Side-chain substitutions in a nanobody against Lgg-1

The target is Lgg-1: MKWVYKEENNFEKRKAEGDKIRRKYPDRIPVIVEKAPKSRLRDLDKKKYLVPSDLTVGQFYFLIRKRIHLRPEDALFFFVNNVIPQTMTTMGQLYQDHHEEDLFLYIAYSDESVYGA

The starting nanobody, numbered sequentially along its chain, is: EVQLVESGGGVVQPGGSLRLSCAASGFPFSDLLMYWYRQAAGIERELIAAIPDYGTTFYVDSVKGRFTISRDNSENTMYLQMNSLRAEDTGLYYCATVTLDDDIHADRYWGQGTLVTVSS

Here is the predicted structure of the unmutated complex.
């Protein structure tokens, strides 16, 4: 995936920001959320989110649905390292398992259940 | 800011029923994803049911078939109908929601809790 956040911010910038967030908000998870390249969904107006560590993936899923104005019948899938996370997993656990070296967790979203090109 | 107020807790015998209510204000209620959590003594709060603005309700296995979550958007109120109550259902029951505030923060809001005691 080609992350706009990474193109706009070099690694040193992202790592410094991640370090700052983790020190200032130790109970919050810094998350980058971007649309998968081929998805027909609306882009989010904001890419960076701070979420409670005990928020479930399922709860975050509904927040993102509302932000991109999806109807109940519209499909939405999250991908972390190209795999769909379990809905009952907490954002804290997902972060522990999948955060990048810049200390952000990266989530792609798509209208299709298969990530990729 | 979202405000949540639970009511309807009380003492009931095993096999009995209670209906909890959660009145919400400070945000368009029809846009809220609403949850019920419960907390037994000495245990962390656990999610037991969820109701989105649309679509499928969610229940954990321990309450599935006995509890029914519902909402009335004209009354800005969520409900939990609890049937076939058991001693292990005793605890504080909280309603909750999560919102994305104006910027980048997801914030969780809780009510004060309403006590349910199931005892003979």

None of these binders has been made or tested, so the structures and binding effects are all computed predictions.

The first variant, D31E in the binder's CDR1, is predicted to leave binding about the same. Glutamate keeps the negative charge and adds one carbon of reach. Neither design can be placed on the target with confidence, so there are no reliable contacts to compare. The starting sequence remains the template, the best design so far and the one on which each new variant is built.

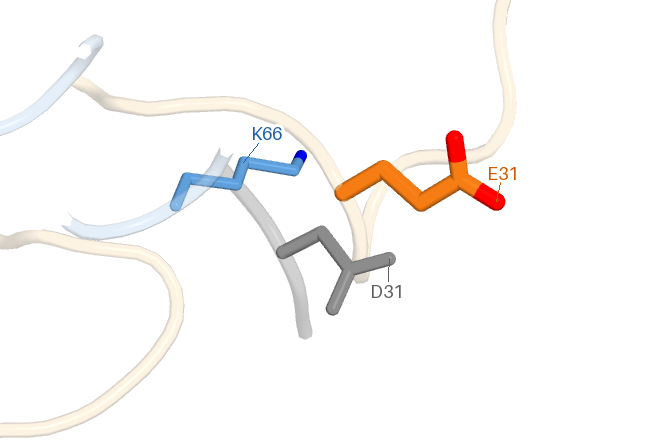
D31E beside target Lys66, with the old side chain in gray, the new one in orange and the target in blue. Throughout, dashed lines are the polar contacts of just the one model drawn; a bond that most other predictions lack is treated as absent in the text.

H105I, in CDR3, is level with the template by the score. A polar ring gives way to a branched hydrocarbon, but the nanobody's position on the target is uncertain both before and after. His105 stays.

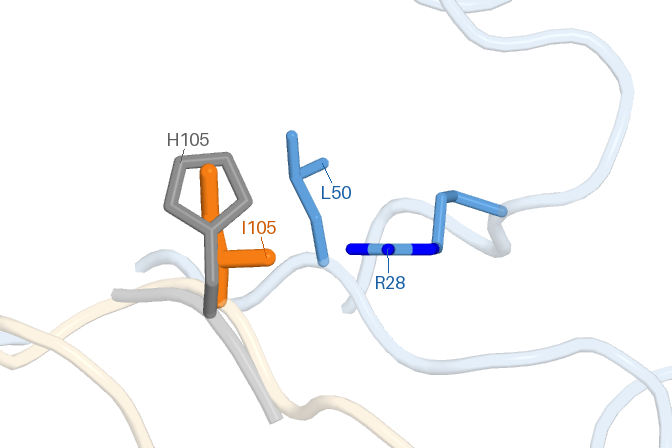
H105I with Arg28 and Leu50 of the target.

In CDR2, Y54I also makes little difference to predicted binding. This variant does settle into a defined position, with Ile54 resting against Pro72 in a target loop. That contact brings no advantage over the template, and the substitution is not kept.

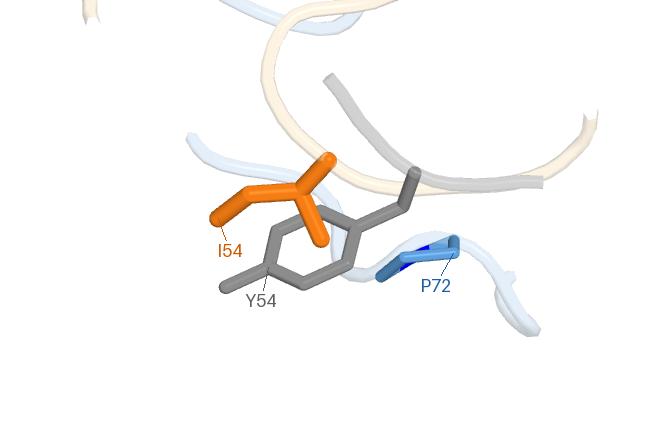
Y54I next to target Pro72.

D31Y is predicted to impair binding. It replaces a small acid in CDR1 with a large, neutral aromatic side chain. Either the lost charge or the added bulk could be responsible, but with no trustworthy placement for either design, the contacts cannot say which. Asp31 is retained.

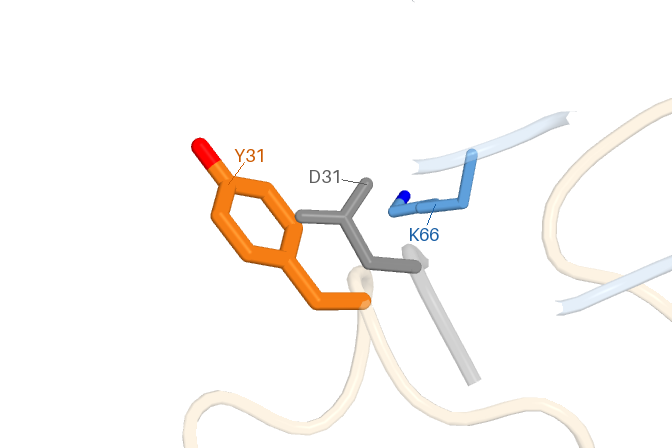
D31Y shown with target Lys66.

Two residues along, L33F is neither superior nor inferior by the score. The new Phe33 lies against Phe62 on a target helix, whereas the template offers no dependable contacts for Leu33. Two aromatic rings are a reasonable chemical match, yet pairing them yields no clear gain here, and the template is unchanged.

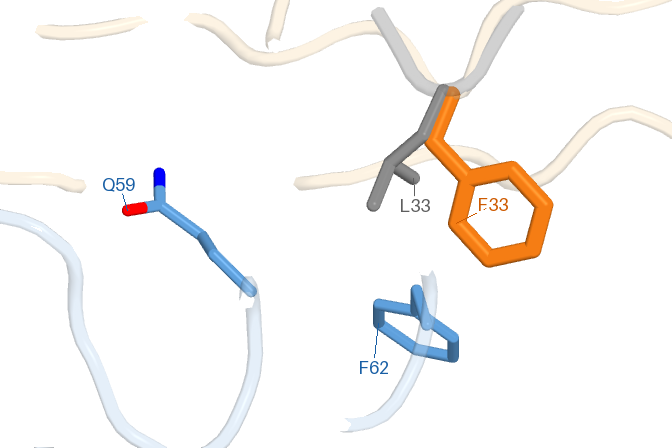
L33F with target residues Gln59 and Phe62.

V98W, near the beginning of CDR3, is inferior by the score. Tryptophan needs far more room than valine, so crowding is a plausible cause. This is only an inference, since the binding arrangement is unresolved with either residue. Val98 stays.

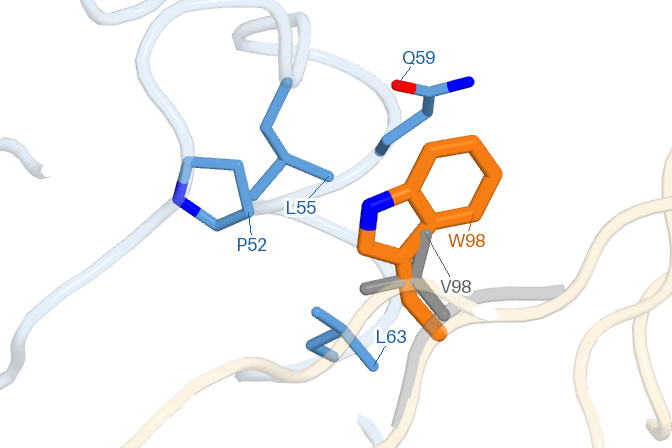
V98W among target Pro52, Leu55, Gln59 and Leu63.

At the other end of CDR3, R108F is predicted to improve binding greatly. With Arg108 the nanobody has no convincing position on the target. With Phe108 it does, and the ring sits against target Pro52 on a strand, Asp54 and Leu55 in the following loop, and Gln59 on the helix. Proline and leucine offer a nonpolar surface, which probably suits a flat hydrophobic ring much better than a charged group that is costly to remove from water. An acid in the neighborhood is evidently not enough to favor arginine. R108F becomes the template.

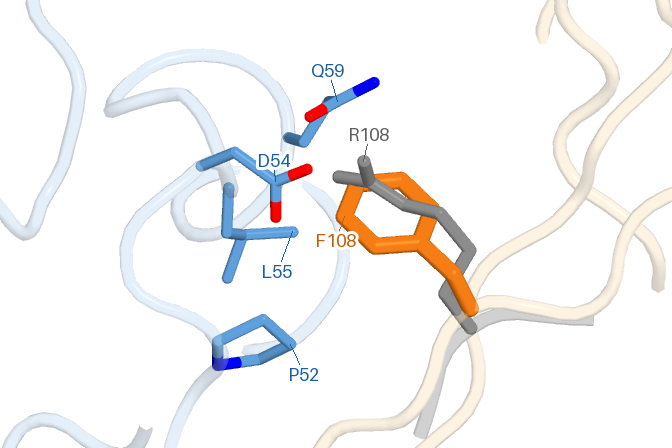
R108F with Pro52, Asp54, Leu55 and Gln59 of the target.

On this template, F108M is far inferior by the score. Met108 still touches target Pro52 and Leu55 but gives up the ring's contacts with Asp54 and Gln59. Methionine is hydrophobic too, so the loss suggests that a thin, flexible chain cannot cover this patch as a broad, rigid ring does.

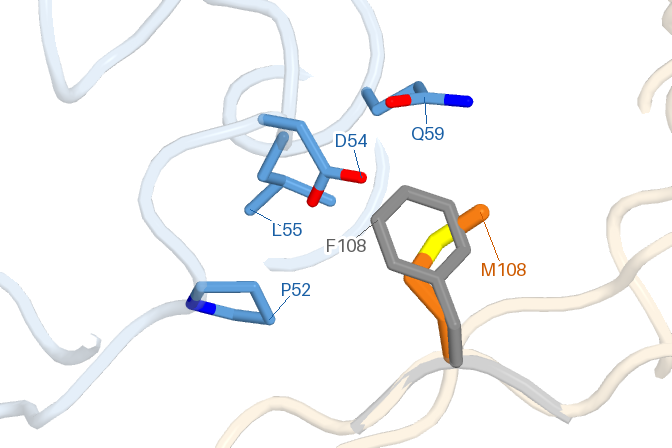
F108M alongside target Pro52, Asp54, Leu55 and Gln59.

F108L is likewise predicted to impair binding severely. With the shorter, branched leucine in place of the ring, the complex no longer has a well-defined arrangement. Taken together, the arginine, methionine and leucine results imply that this site depends on shape as well as hydrophobicity. Phe108 is carried forward.

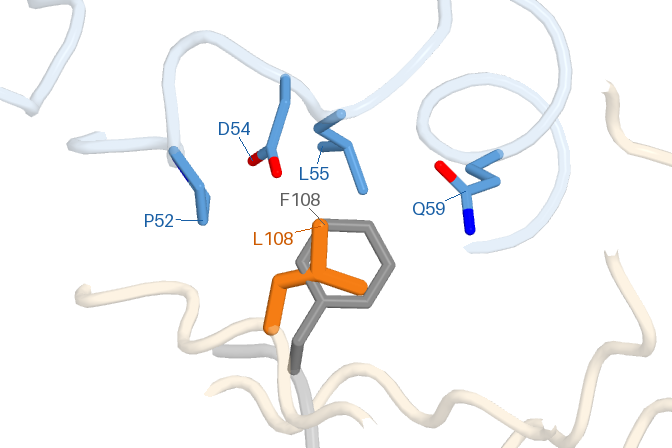
F108L and the target residues Pro52, Asp54, Leu55 and Gln59.

T99Y, also in CDR3, is inferior by the score. Thr99 only grazes Leu63 on the target helix, and tyrosine finds no consistent partner at all. Elsewhere, the backbone of binder Asp31 loses its hydrogen bond to target Lys66, and the binder's framework residue Leu47 loses touch with target Met88. The larger side chain may be shifting how the whole nanobody sits. The template keeps Thr99.

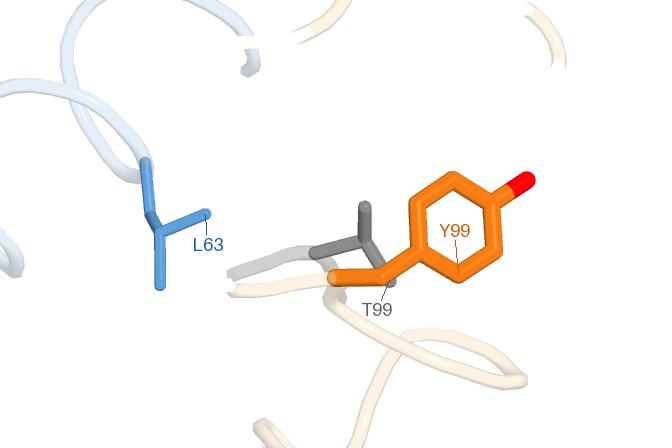
T99Y near target Leu63.

Predicted binding is about unchanged by Y54E. In the template, binder Tyr54 forms a hydrogen bond with target Arg65 and leans on Pro72. Glutamate keeps only the proline contact, and its charge does not produce a salt bridge with the arginine. As with isoleucine earlier, this CDR2 position appears tolerant, and Tyr54 stays.

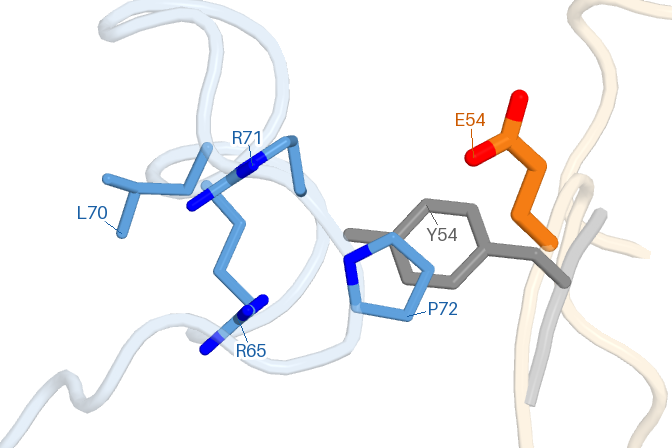
Y54E with target Arg65, Leu70, Arg71 and Pro72.

V98I is predicted to impair binding. Binder Val98 nestles against target Leu55 and Leu63, and isoleucine keeps both contacts while also reaching Gln59. The contacts alone do not explain the loss. Since tryptophan was also unfavorable here, a reasonable reading is that valine already fills the available space, and it is retained.

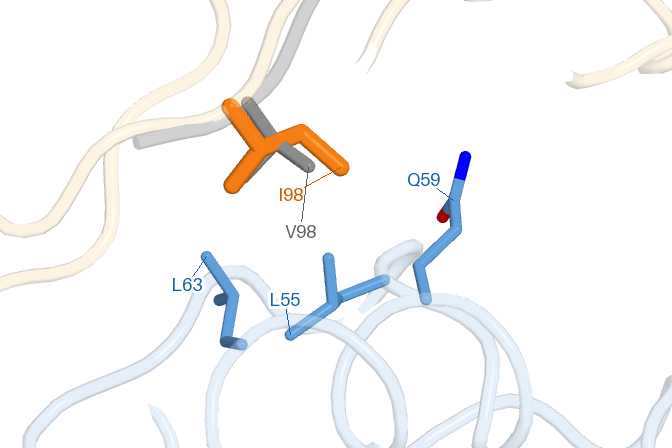
V98I beside Leu55, Gln59 and Leu63 of the target.

A106V, in CDR3, ties roughly with the template by the score. Binder Ala106 uses its backbone to form hydrogen bonds with target Arg28 and the backbone of Leu50, and it also touches Val51. Valine preserves all of this and extends to target Pro52, Leu55 and Leu63. Binder Leu33 and Ile104 also gain contacts with target Leu63 and Lys48, respectively, while binder Asp103 loses its packing and salt bridge with target Arg67. The gains and losses may cancel, and Ala106 stays.

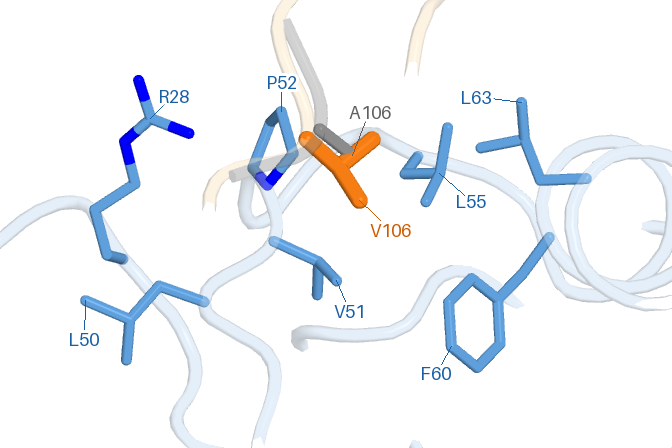
A106V with target residues including Arg28, Leu50, Val51, Pro52, Leu55 and Leu63.

Back in CDR1, L33D is superior by the score. Leu33 lies against Phe62 and Lys66 on the target helix. Aspartate maintains the Phe62 contact and forms a salt bridge with Lys66, although the backbone of binder Asp31 loses its hydrogen bond to that lysine. The likely benefit is that the lysine's positive tip now has an opposite charge at this position, something neither leucine nor phenylalanine can supply. The template is now R108F+L33D.

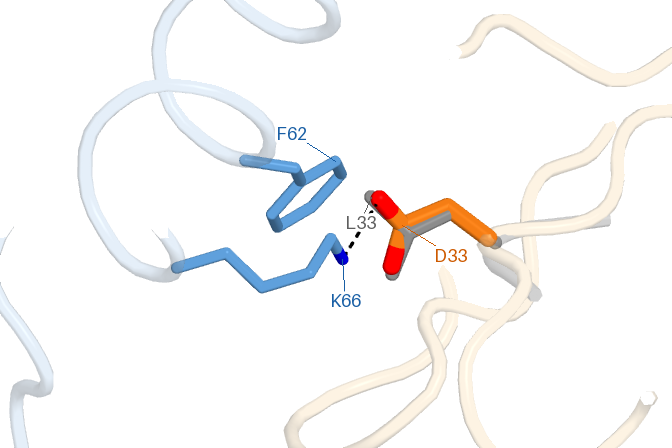
L33D with target Phe62 and Lys66.

D103Q, in the middle of CDR3, has no appreciable effect on predicted binding. Asp103 rests against target Arg67 and forms a salt bridge with it, while glutamine keeps the packing and makes a hydrogen bond instead. A neutral polar partner seems to serve about as well as a charged one. The substitution is not adopted.

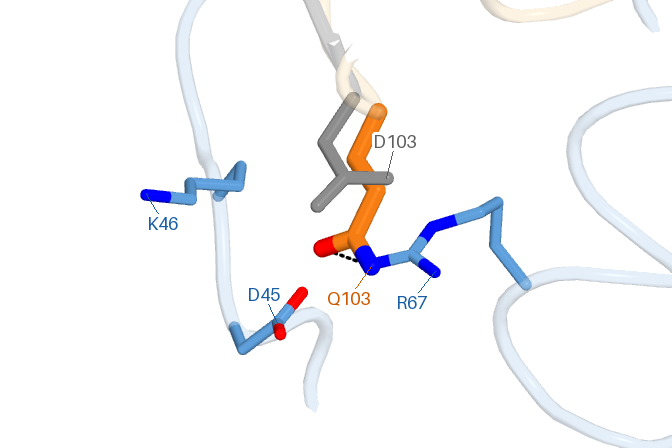
D103Q with target Asp45, Lys46 and Arg67.

Removing that side chain with D103G also leaves the design level by the score. The salt bridge disappears, and glycine merely brushes target Lys46, Tyr49 and Arg67. Meanwhile, target Lys46 gains a hydrogen bond with the backbone of binder Asp102 and a contact with binder Ile104. The loop may compensate by rearranging, or the salt bridge may simply be worth little. Asp103 remains in the template.

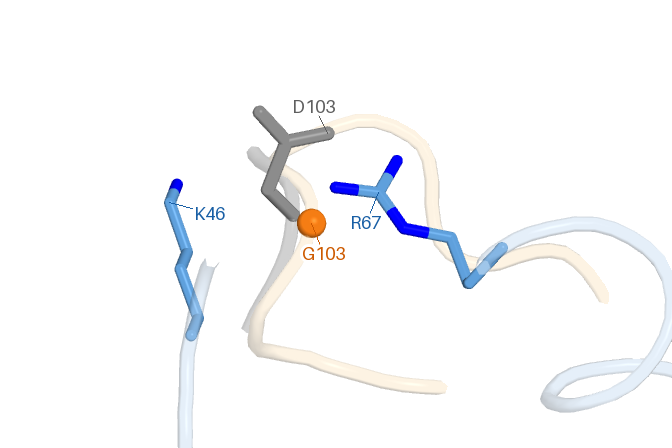
D103G shown with Lys46 and Arg67 of the target.

Next door, I104G is predicted to improve binding. Both isoleucine and glycine form a backbone hydrogen bond with the backbone of Leu50 on the target strand, so the differences lie elsewhere. The backbone of binder Asp31 regains its bond to target Lys66, binder Tyr35 meets target Phe62, and the backbone of binder Asp101 bonds to target Arg67. In exchange, binder Asp103 loses its packing and salt bridge with Arg67. Glycine's flexibility plausibly lets CDR3 hold the strand while the nanobody settles more comfortably against the helix. I104G joins the template.

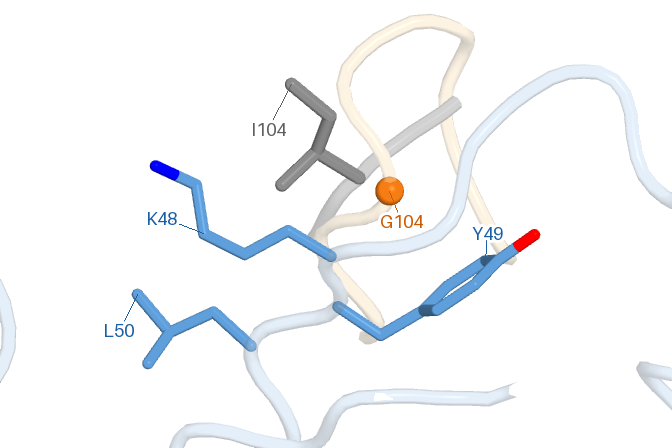
I104G beside target Lys48, Tyr49 and Leu50.

D31E, tried again on this template, is predicted to leave binding essentially unchanged. Aspartate and glutamate both form a hydrogen bond to target Lys66 through their backbone, which may be why a slightly longer side chain matters so little. Asp31 stays.

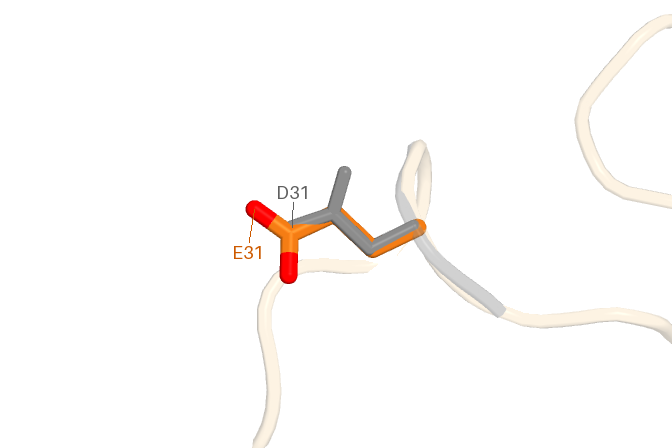
A close-up of D31E, with no target residue near enough to be drawn.

The best design in the series is R108F+L33D+I104G, which is far superior to the start by the score and has a confidently predicted interface. Its sequence is: EVQLVESGGGVVQPGGSLRLSCAASGFPFSDLDMYWYRQAAGIERELIAAIPDYGTTFYVDSVKGRFTISRDNSENTMYLQMNSLRAEDTGLYYCATVTLDDDGHADFYWGQGTLVTVSS

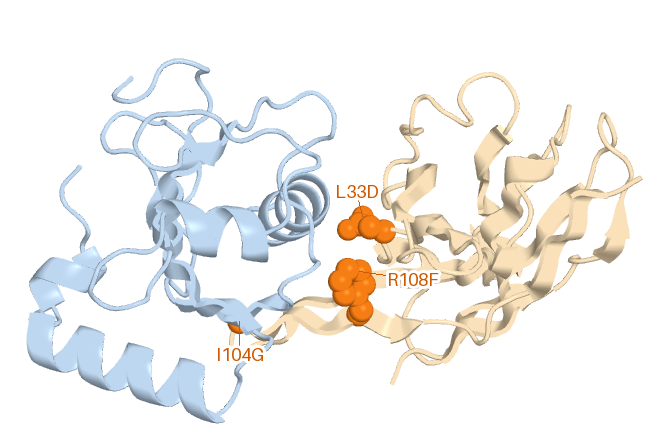
The whole final complex, with the target in pale blue, the binder in pale orange and the side chains that differ from the start as orange spheres.

Above all, the predictions favor phenylalanine at binder position 108, covering target Pro52, Asp54, Leu55 and Gln59. They also favor aspartate at binder position 33 to pair with target Lys66, a compact valine at 98 against target Leu55 and Leu63, and glycine at 104. The backbones of binder Gly104 and Ala106 pair with target Leu50, so this stretch of CDR3 appears to need the ability to lie along the strand more than it needs large side chains.

Other modelled contacts surround these, though the variants do not isolate their value. Binder Asp53 and Asp107 form salt bridges with target Lys66 and Arg28, respectively, and binder Leu100 sits against target Tyr49, Leu63 and Arg67. Binder Tyr35 and Tyr37 meet target Gln59, while binder Leu47 and Phe58 cover target Met88. Binder positions 54 and 103 tolerate the replacements tried.

The predictions argue against arginine, methionine or leucine at binder position 108, against enlarging Val98, and against tyrosine at 31 or 99. Extra contacts alone are a poor guide. What they favor is a ring fitted to the largely nonpolar patch, an acid facing the helix lysine, and a CDR3 backbone free to follow the target strand.